# A nanobody against a DUF2442 domain-containing protein

The target was a DUF2442 domain-containing protein from Eubacteriales.

Target sequence: MKIRMVGTHWEGDDLSGIFLDITFSNEQTVLLPLTEKAHDLAFTELLEDDRICRPKTDGDRVYWVGGPSLSCAEILQMVRGNSG

Starting nanobody, numbered sequentially along the chain: QVQLVESGGGLAKPGGSLRLSCVATGTIFSRTIAGWYRQAPGKDRELVAEISPGGTPKYADSVKGRFTISRDDAKNAVYLQMSDLKSEDTAVYYCNIDDFVLIFGIKHAHDYWGQGTRVTVSS

Co-folded model of the target and the binder:
Amino acid sequence: MKIRMVGTHWEGDDLSGIFLDITFSNEQTVLLPLTEKAHDLAFTELLEDDRICRPKTDGDRVYWVGGPSLSCAEILQMVRGNSG
Amino acid sequence: QVQLVESGGGLAKPGGSLRLSCVATGTIFSRTIAGWYRQAPGKDRELVAEISPGGTPKYADSVKGRFTISRDDAKNAVYLQMSDLKSEDTAVYYCNIDDFVLIFGIKHAHDYWGQGTRVTVSS
């Protein structure tokens, strides 16, 4: 299963209000909150300028140019960890 | 639906030139960040150049001084003029846009890709 598209939504000015909108090759979609990354400097630095709103995908991961990345496995793990 | 169609790829000799074009539909192109990425076999996709809505370009260090990115918002197009081509420029080149919109005070951003156009530089 590959990542086809990625986007961001944000409802505030910190990582707790930021979500990745990920579409996979089977057309399933995931809305992934970045709350777990609030303590990760690589992610908090993306809040400068508009870098956090510019995730990219190469099909195997979501990444930010010159910044961190999230594999499909990491994304799915984060989705399961956010189930409540 | 957003669609991006690349053209202008092909074969070139070292020191030669090519001009890539990408036409976007299904979005308000003038508000997007538009750019070009490239991917050689077995390598990660890398940024080559991008251009902001205001027309400010950014370049990877490996192409500075050789490549020029430009946009034509009336034609919904972004271009990459490649000059002084080298064998290491051989790759599939992908058009990319980041489209931003504000809906009910919430920022939305989406990343879109073209299908790619192949550039081969060989003697």
């Amino acid at each position: 299963m590959k990542i086809r598209m990625v986007g961001t939504h944000w409802e505030g000015d910190d990582l707790s209000g930021i979500f990745l909108d990920i579409t996979f090759s089977n057309e399933q979609t995931v809305l992934l909150p970045l709350t777990e990354k609030a303590h990760d400097l690589a992610f908090t630095e993306l809040l400068e300028d508009d870098r956090i709103c510019r995730p990219k995908t190469d099909g195997d991961r979501v990444y930010w140019v010159g910044g961190p990345s999230l594999s499909c496995a990491e994304i799915l793990q984060m989705v399961r960890g956010n189930s409540g | 639906q957003v669609q991006l169609v690349e053209s202008g790829g092909g074969l070139a000799k070292p020191g030669g030139s090519l001009r890539l074009s990408c036409v976007a539909t299904g979005t308000i192109f003038s508000r997007t960040i538009a750019g070009w990425y490239r991917q050689a076999p077995g390598k990660d996709r890398e940024l080559v150049a991008e251009i902001s809505p205001g027309g400010t370009p950014k370049y990877a260090d490996s192409v500075k001084g050789r490549f020029t990115i430009s946009r034509d918002d009336a034609k919904n197009a972004v271009y990459l003029q490649m000059s002084d081509l080298k064998s290491e420029d051989t790759a599939v080149y992908y058009c990319n846009i980041d489209d931003f919109v504000l809906i009910f005070g919430i920022k939305h951003a989406h990343d879109y890709w073209g299908q790619g156009t192949r550039v081969t530089v060989s003697s």

Every structure and every effect on binding described here was predicted by computation, not measured.

## CDR3 and the target strand around His9

The first variant carried two mutations in the nanobody's CDR3, V101S and H108Y. Val101 had made no lasting contact with the target, while His108 had rested against the target's His9 and hydrogen-bonded to it. The variant was predicted to bind more tightly and became the running best. Ser101 likewise found no steady partner, and Tyr108 lay against His9 without the hydrogen bond. A larger ring may have covered the target's histidine better, but neither mutation was tested alone.

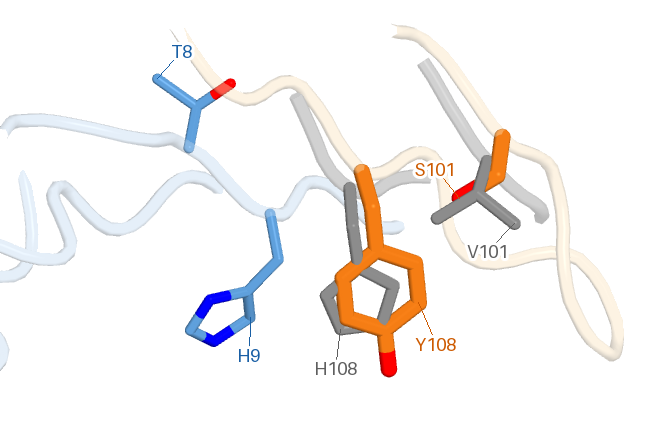
H108Y and V101S, with old side chains in gray, new ones in orange and the target's Thr8 and His9 in blue. Here and below, any dashes link polar atoms that lie close in one sampled model; the text follows the consensus of the predictions, so the two can differ.

Next, I106T replaced a CDR3 isoleucine that touched the target's His9 and Glu11. This mutation was predicted to strengthen binding and was carried forward. Thr106 touched the same residues, so the contacts did not explain the gain. Possibly a smaller, more polar side chain was better suited to these polar neighbours.

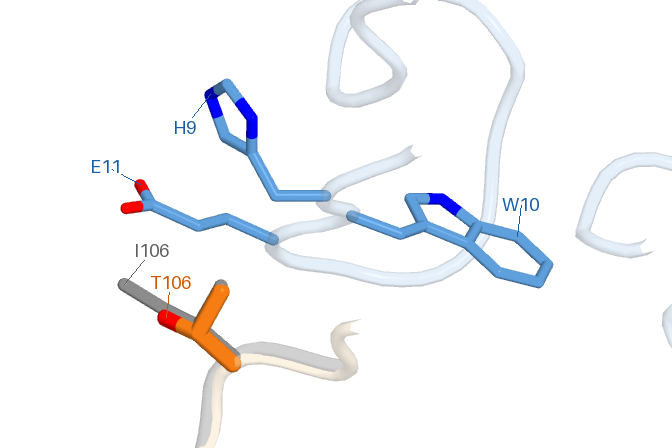
I106T beside the target's His9, Trp10 and Glu11.

K107F and Y108L were tried together. Lys107 had shared a backbone hydrogen bond with the target's Trp10, lain against that residue and formed a salt bridge with the target's Asp50, while Tyr108 had covered His9. The pair came out behind in the prediction and was dropped. Phe107 kept the Trp10 interactions and reached the target's Cys53, but could not pair with Asp50. Leu108 still touched His9. The cost may have come from losing the charge at 107, the ring at 108, or both.

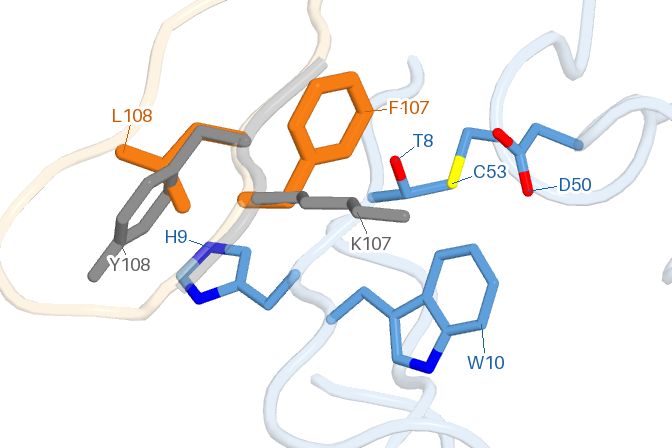
K107F and Y108L with the target's His9, Trp10, Asp50 and Cys53.

S101Y and L102R changed two CDR3 residues that had no persistent contact with the target. The variant was predicted to bind more weakly, and the running best stood. Neither new side chain engaged the target steadily, although the nanobody's Phe100 now touched the target's Cys53. These contacts left the decline unexplained.

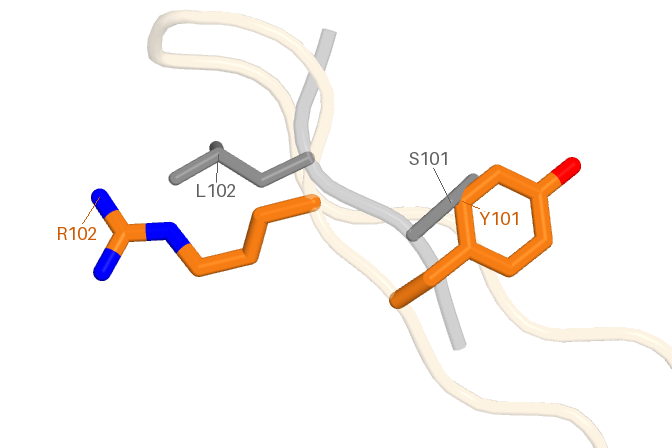
S101Y and L102R, with no target residue near enough to be drawn.

Another variant combined E50G in CDR2 with Y108L. The nanobody's Glu50 had formed a salt bridge with the target's Arg54, and Tyr108 had leaned on the target's His9. The combination was predicted to weaken binding and was set aside. The nanobody docked differently, with Gly50 grazing the target's Arg51 and Leu108 against its Met5. Since Leu108 had stayed beside His9 in the earlier variant, loss of the Glu50 salt bridge was the likelier cause of the shift.

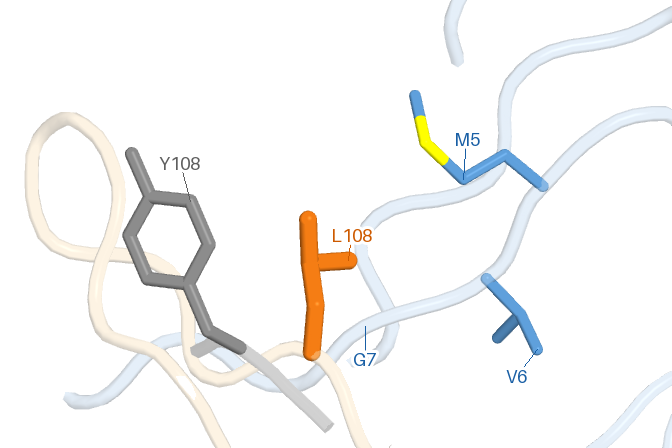
Y108L near the target's Met5, Val6 and Gly7, with the old binder laid onto the new pose.

Y108H restored the original histidine in place of the tyrosine on the target's His9, and H110V replaced a CDR3 histidine that only brushed the target's Val6 and Gly7. Predicted binding was about the same, so neither was kept. His108 lay against His9, while Val110 and the nanobody's Tyr112 both gained contact with the target's Met5. A gain at one position could have offset a loss at the other, or both effects could have been small.

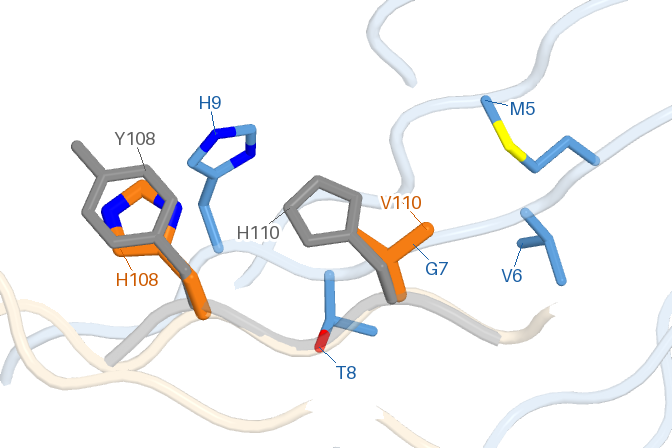
Y108H and H110V along the target strand from Met5 to His9.

## The target loop from Cys53 to Thr57

A109G and D111E altered the part of CDR3 that met both a strand and a loop of the target. Ala109 had bonded backbone to backbone with the target's Thr8 and touched its Cys53. Asp111 had made a similar bond with the target's Val6 and lain against its Lys56 in a salt bridge. The variant came out about level in the prediction and was not adopted. Gly109 still bonded to Thr8 but left Cys53, which the nanobody's Phe100 now touched. Glu111 kept the salt bridge, touched Val6 without the backbone bond and hydrogen-bonded to the backbone of the target's Thr57. Preserving the negative charge probably helped the interface absorb these changes.

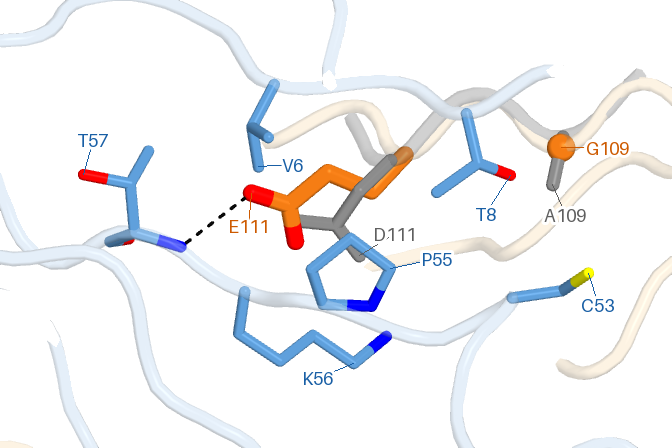
A109G and D111E with the target's Val6, Thr8, Cys53, Lys56 and Thr57.

A109D put a carboxylate in place of the methyl group that touched the target's Cys53. This variant was predicted to bind far more weakly and was discarded. No reliable model of the complex emerged, so its contacts could not be read. A plausible reason was the cost of stripping water from a charge lodged between the target's strand and loop.

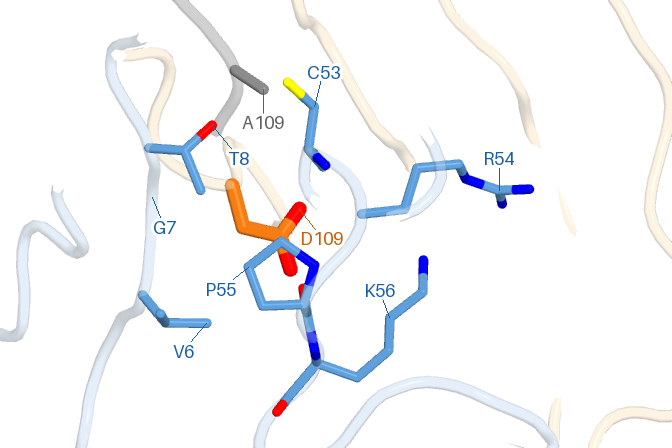
A109D laid onto the earlier design's pose, near the target's Thr8, Cys53, Arg54 and Lys56.

D98Q replaced a CDR3 aspartate that formed salt bridges with both Arg54 and Lys56 of the target. It came out far behind the running best in the prediction. The nanobody could not be placed on the target with confidence. Glutamine is longer and uncharged, and the loss suggested that these basic residues needed a negative partner here.

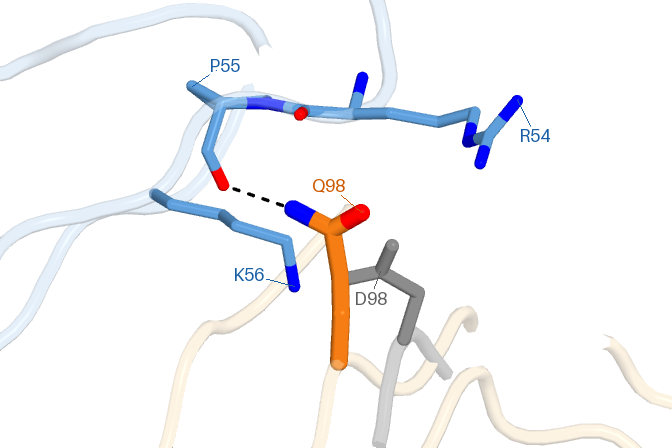
D98Q beside the target's Arg54, Pro55 and Lys56.

## The sheet surface and the flanks of the loop

H110Y returned to the histidine that made only glancing contact with the target's Val6 and Gly7. The variant came out ahead in the prediction and became the running best. Tyr110 lay over the target's Gly7 and Asp21 and hydrogen-bonded to its His9 and Asp21, while the nanobody's Tyr112 gained contact with the target's Met5. Having no side chain, Gly7 probably left room for a flat ring, which could carry a hydroxyl to polar partners beyond the reach of histidine.

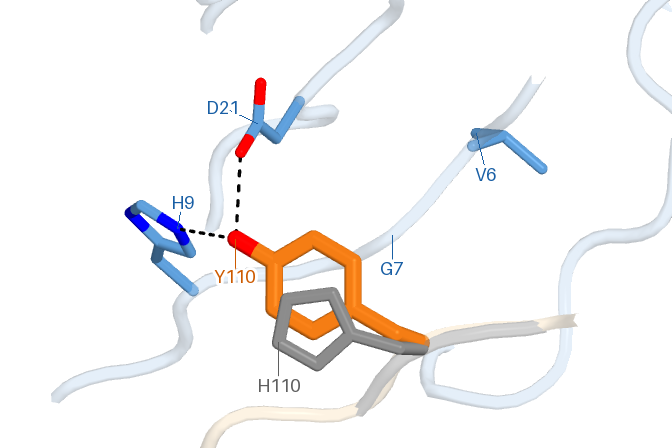
H110Y with the target's Val6, Gly7, His9 and Asp21.

In CDR1, I33L moved the branch point of a side chain that rested against the target's Arg54. The mutation was predicted to weaken binding, and isoleucine stayed. Leu33 still touched Arg54, so the contacts offered no clear cause, though isoleucine's shape may have fitted the arginine better.

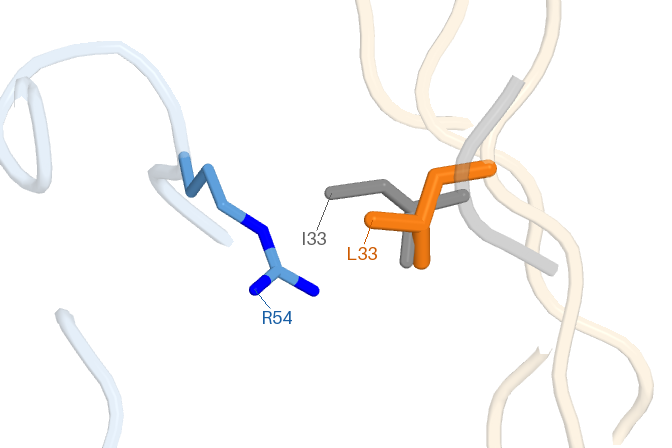
I33L next to the target's Arg54.

K107R exchanged one basic residue for another where lysine had engaged the target's Trp10 and Asp50. Predicted binding hardly changed, and lysine was retained. Arg107 preserved those interactions, adding a salt bridge to the target's Asp13 and a hydrogen bond to the backbone of its Gly12. The extra polar contacts may only have repaid the cost of displacing water and immobilizing a long side chain.

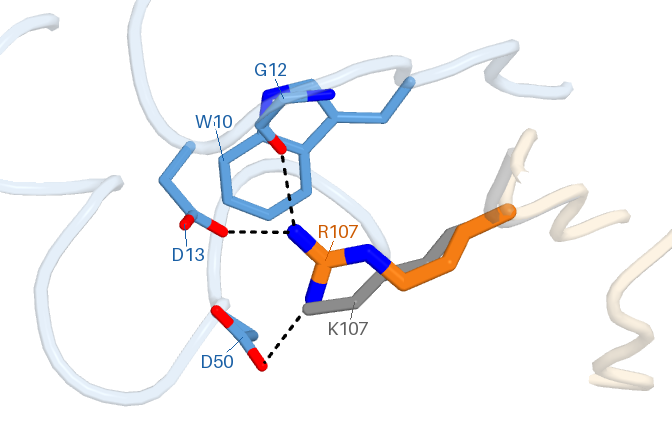
K107R among the target's Trp10, Gly12, Asp13 and Asp50.

A109S added a hydroxyl to the alanine that paired with the target's Thr8 and touched its Cys53. The prediction put this variant on a par with the running best, which stayed in place. Ser109 kept both contacts and made further hydrogen bonds to Thr8 and to the backbone of Cys53. A small, neutral side chain apparently fitted, but its new bonds were perhaps worth no more than those it could make with water.

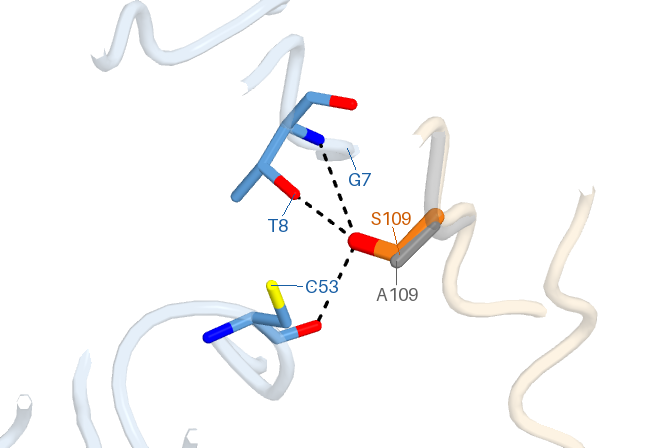
A109S with the target's Gly7, Thr8 and Cys53.

Y110W enlarged the ring that covered the target's Gly7 and hydrogen-bonded to its His9 and Asp21. The variant was predicted to bind more weakly and was not kept. Trp110 spread across the target's Met5, Val6, Gly7 and Asp21, but the hydrogen bonds were gone. With histidine also behind tyrosine, the likely advantage at this position was a well-placed hydroxyl more than sheer contact area.

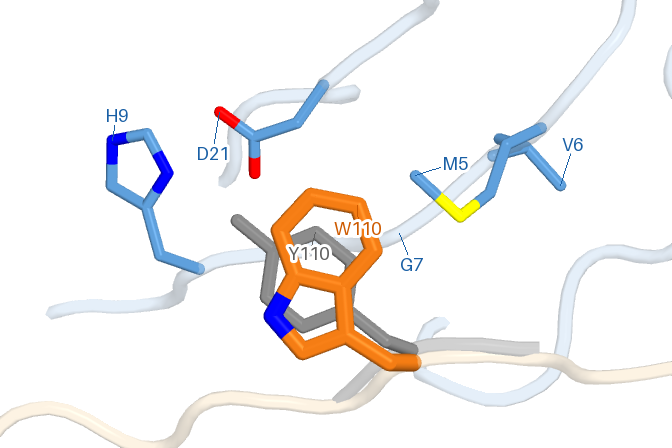
Y110W with the target's Met5, Val6, Gly7, His9 and Asp21.

## Around the target's Lys56

N96F replaced a CDR3 asparagine that touched the target's Lys56 and hydrogen-bonded to it. The mutation was predicted to weaken binding greatly and was rejected. The modelling gave no trustworthy arrangement of the two proteins. In the running best, the nanobody's Tyr37, Asp98, Asp111 and Trp113 also surrounded this lysine, so a phenyl ring probably crowded the site while removing a hydrogen-bond acceptor.

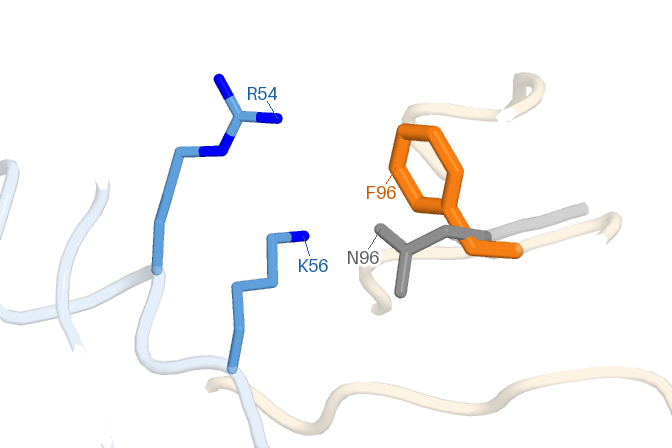
N96F near the target's Arg54 and Lys56.

D111H changed the aspartate that paired with the backbone of the target's Val6 and formed a salt bridge with its Lys56. In the prediction the variant fell far behind, and aspartate stayed. His111 lost both bonds, instead touching the target's Val6, Arg54 and Pro55 and hydrogen-bonding to its backbone at Cys53 and Pro55. The nanobody's Tyr37 also lost contact with Lys56. Because the earlier Glu111 variant had given up the same backbone bond at no net cost, the missing charge was the likelier cause.

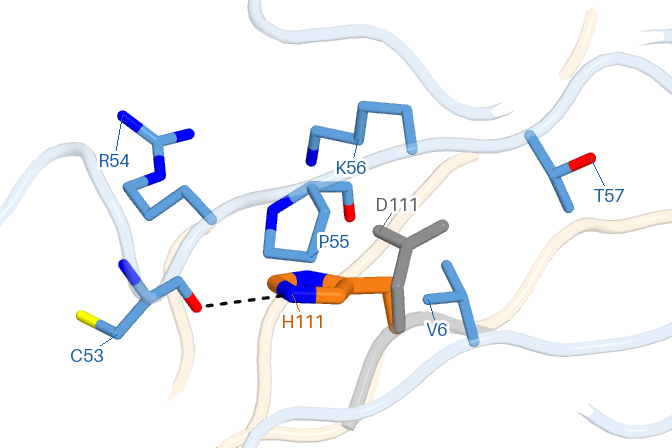
D111H with the target's Val6 and the loop from Cys53 to Thr57.

D98N and A109Y together replaced the aspartate bridging the target's Arg54 and Lys56 and the alanine against its Cys53. This variant was predicted to bind much more weakly and was dropped. Asn98 touched Arg54 but formed no salt bridge, while Tyr109 kept the contacts with the target's Thr8 and Cys53. Elsewhere, the nanobody's Phe100 left Arg54, and its Lys107 lost the salt bridge to the target's Asp50. Loss of charge at 98 would fit both this result and D98Q, although the bulk of Tyr109 may have contributed.

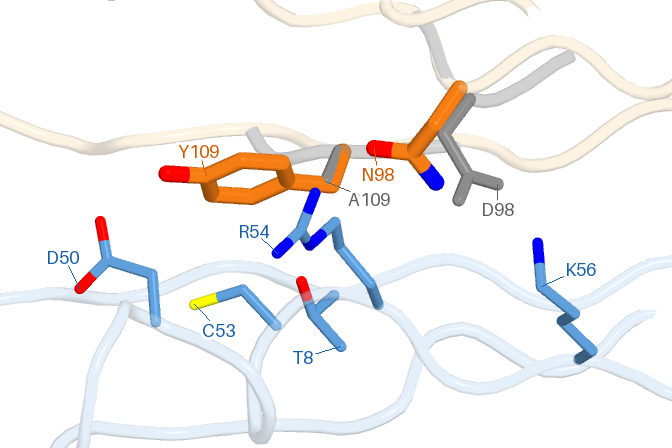
D98N and A109Y with the target's Thr8, Asp50, Cys53, Arg54 and Lys56.

## The interface as a whole

The best design overall carried V101S, I106T, H108Y and H110Y. It was predicted to bind far more tightly than the starting nanobody, and its interface was modelled with confidence.

Final sequence: QVQLVESGGGLAKPGGSLRLSCVATGTIFSRTIAGWYRQAPGKDRELVAEISPGGTPKYADSVKGRFTISRDDAKNAVYLQMSDLKSEDTAVYYCNIDDFSLIFGTKYAYDYWGQGTRVTVSS

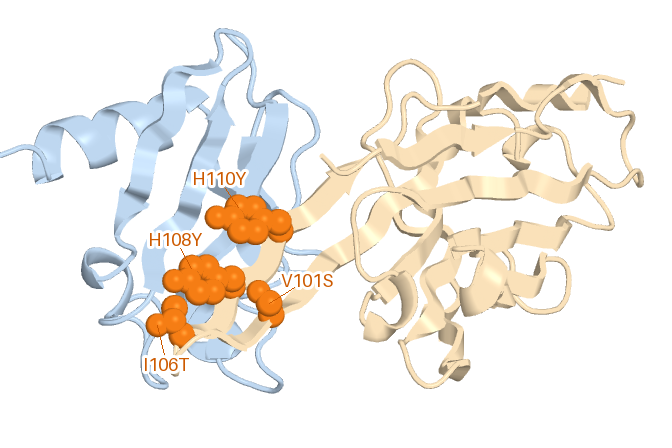
The final complex, with the target in pale blue, the nanobody in pale orange and side chains that differ from the start as orange spheres.

The predictions favored a binder that met the target's Arg54 and Lys56 with negative charge, supplied by Glu50, Asp98 and an acidic residue at 111. Around these salt bridges they favored a compact, polar Asn96 and isoleucine over leucine at 33, with the nanobody's Tyr37, Phe100 and Trp113 lying against the basic side chains.

They also favored a CDR3 whose backbone, at 107, 109 and 111, paired with the target strand from Val6 to Trp10. Along this stretch the preferred side chains were threonine at 106, a basic residue at 107, a small neutral one at 109, and tyrosine at 110 to reach the target's His9 and Asp21. Ser101 and Tyr108 were favored as a pair, their separate contributions unresolved.

The changes to avoid, on these predictions, were removing the acids that faced the target's loop, putting an acid at 109, placing a bulky ring at 96, and trading the hydrogen bonds of Tyr110 for a larger surface.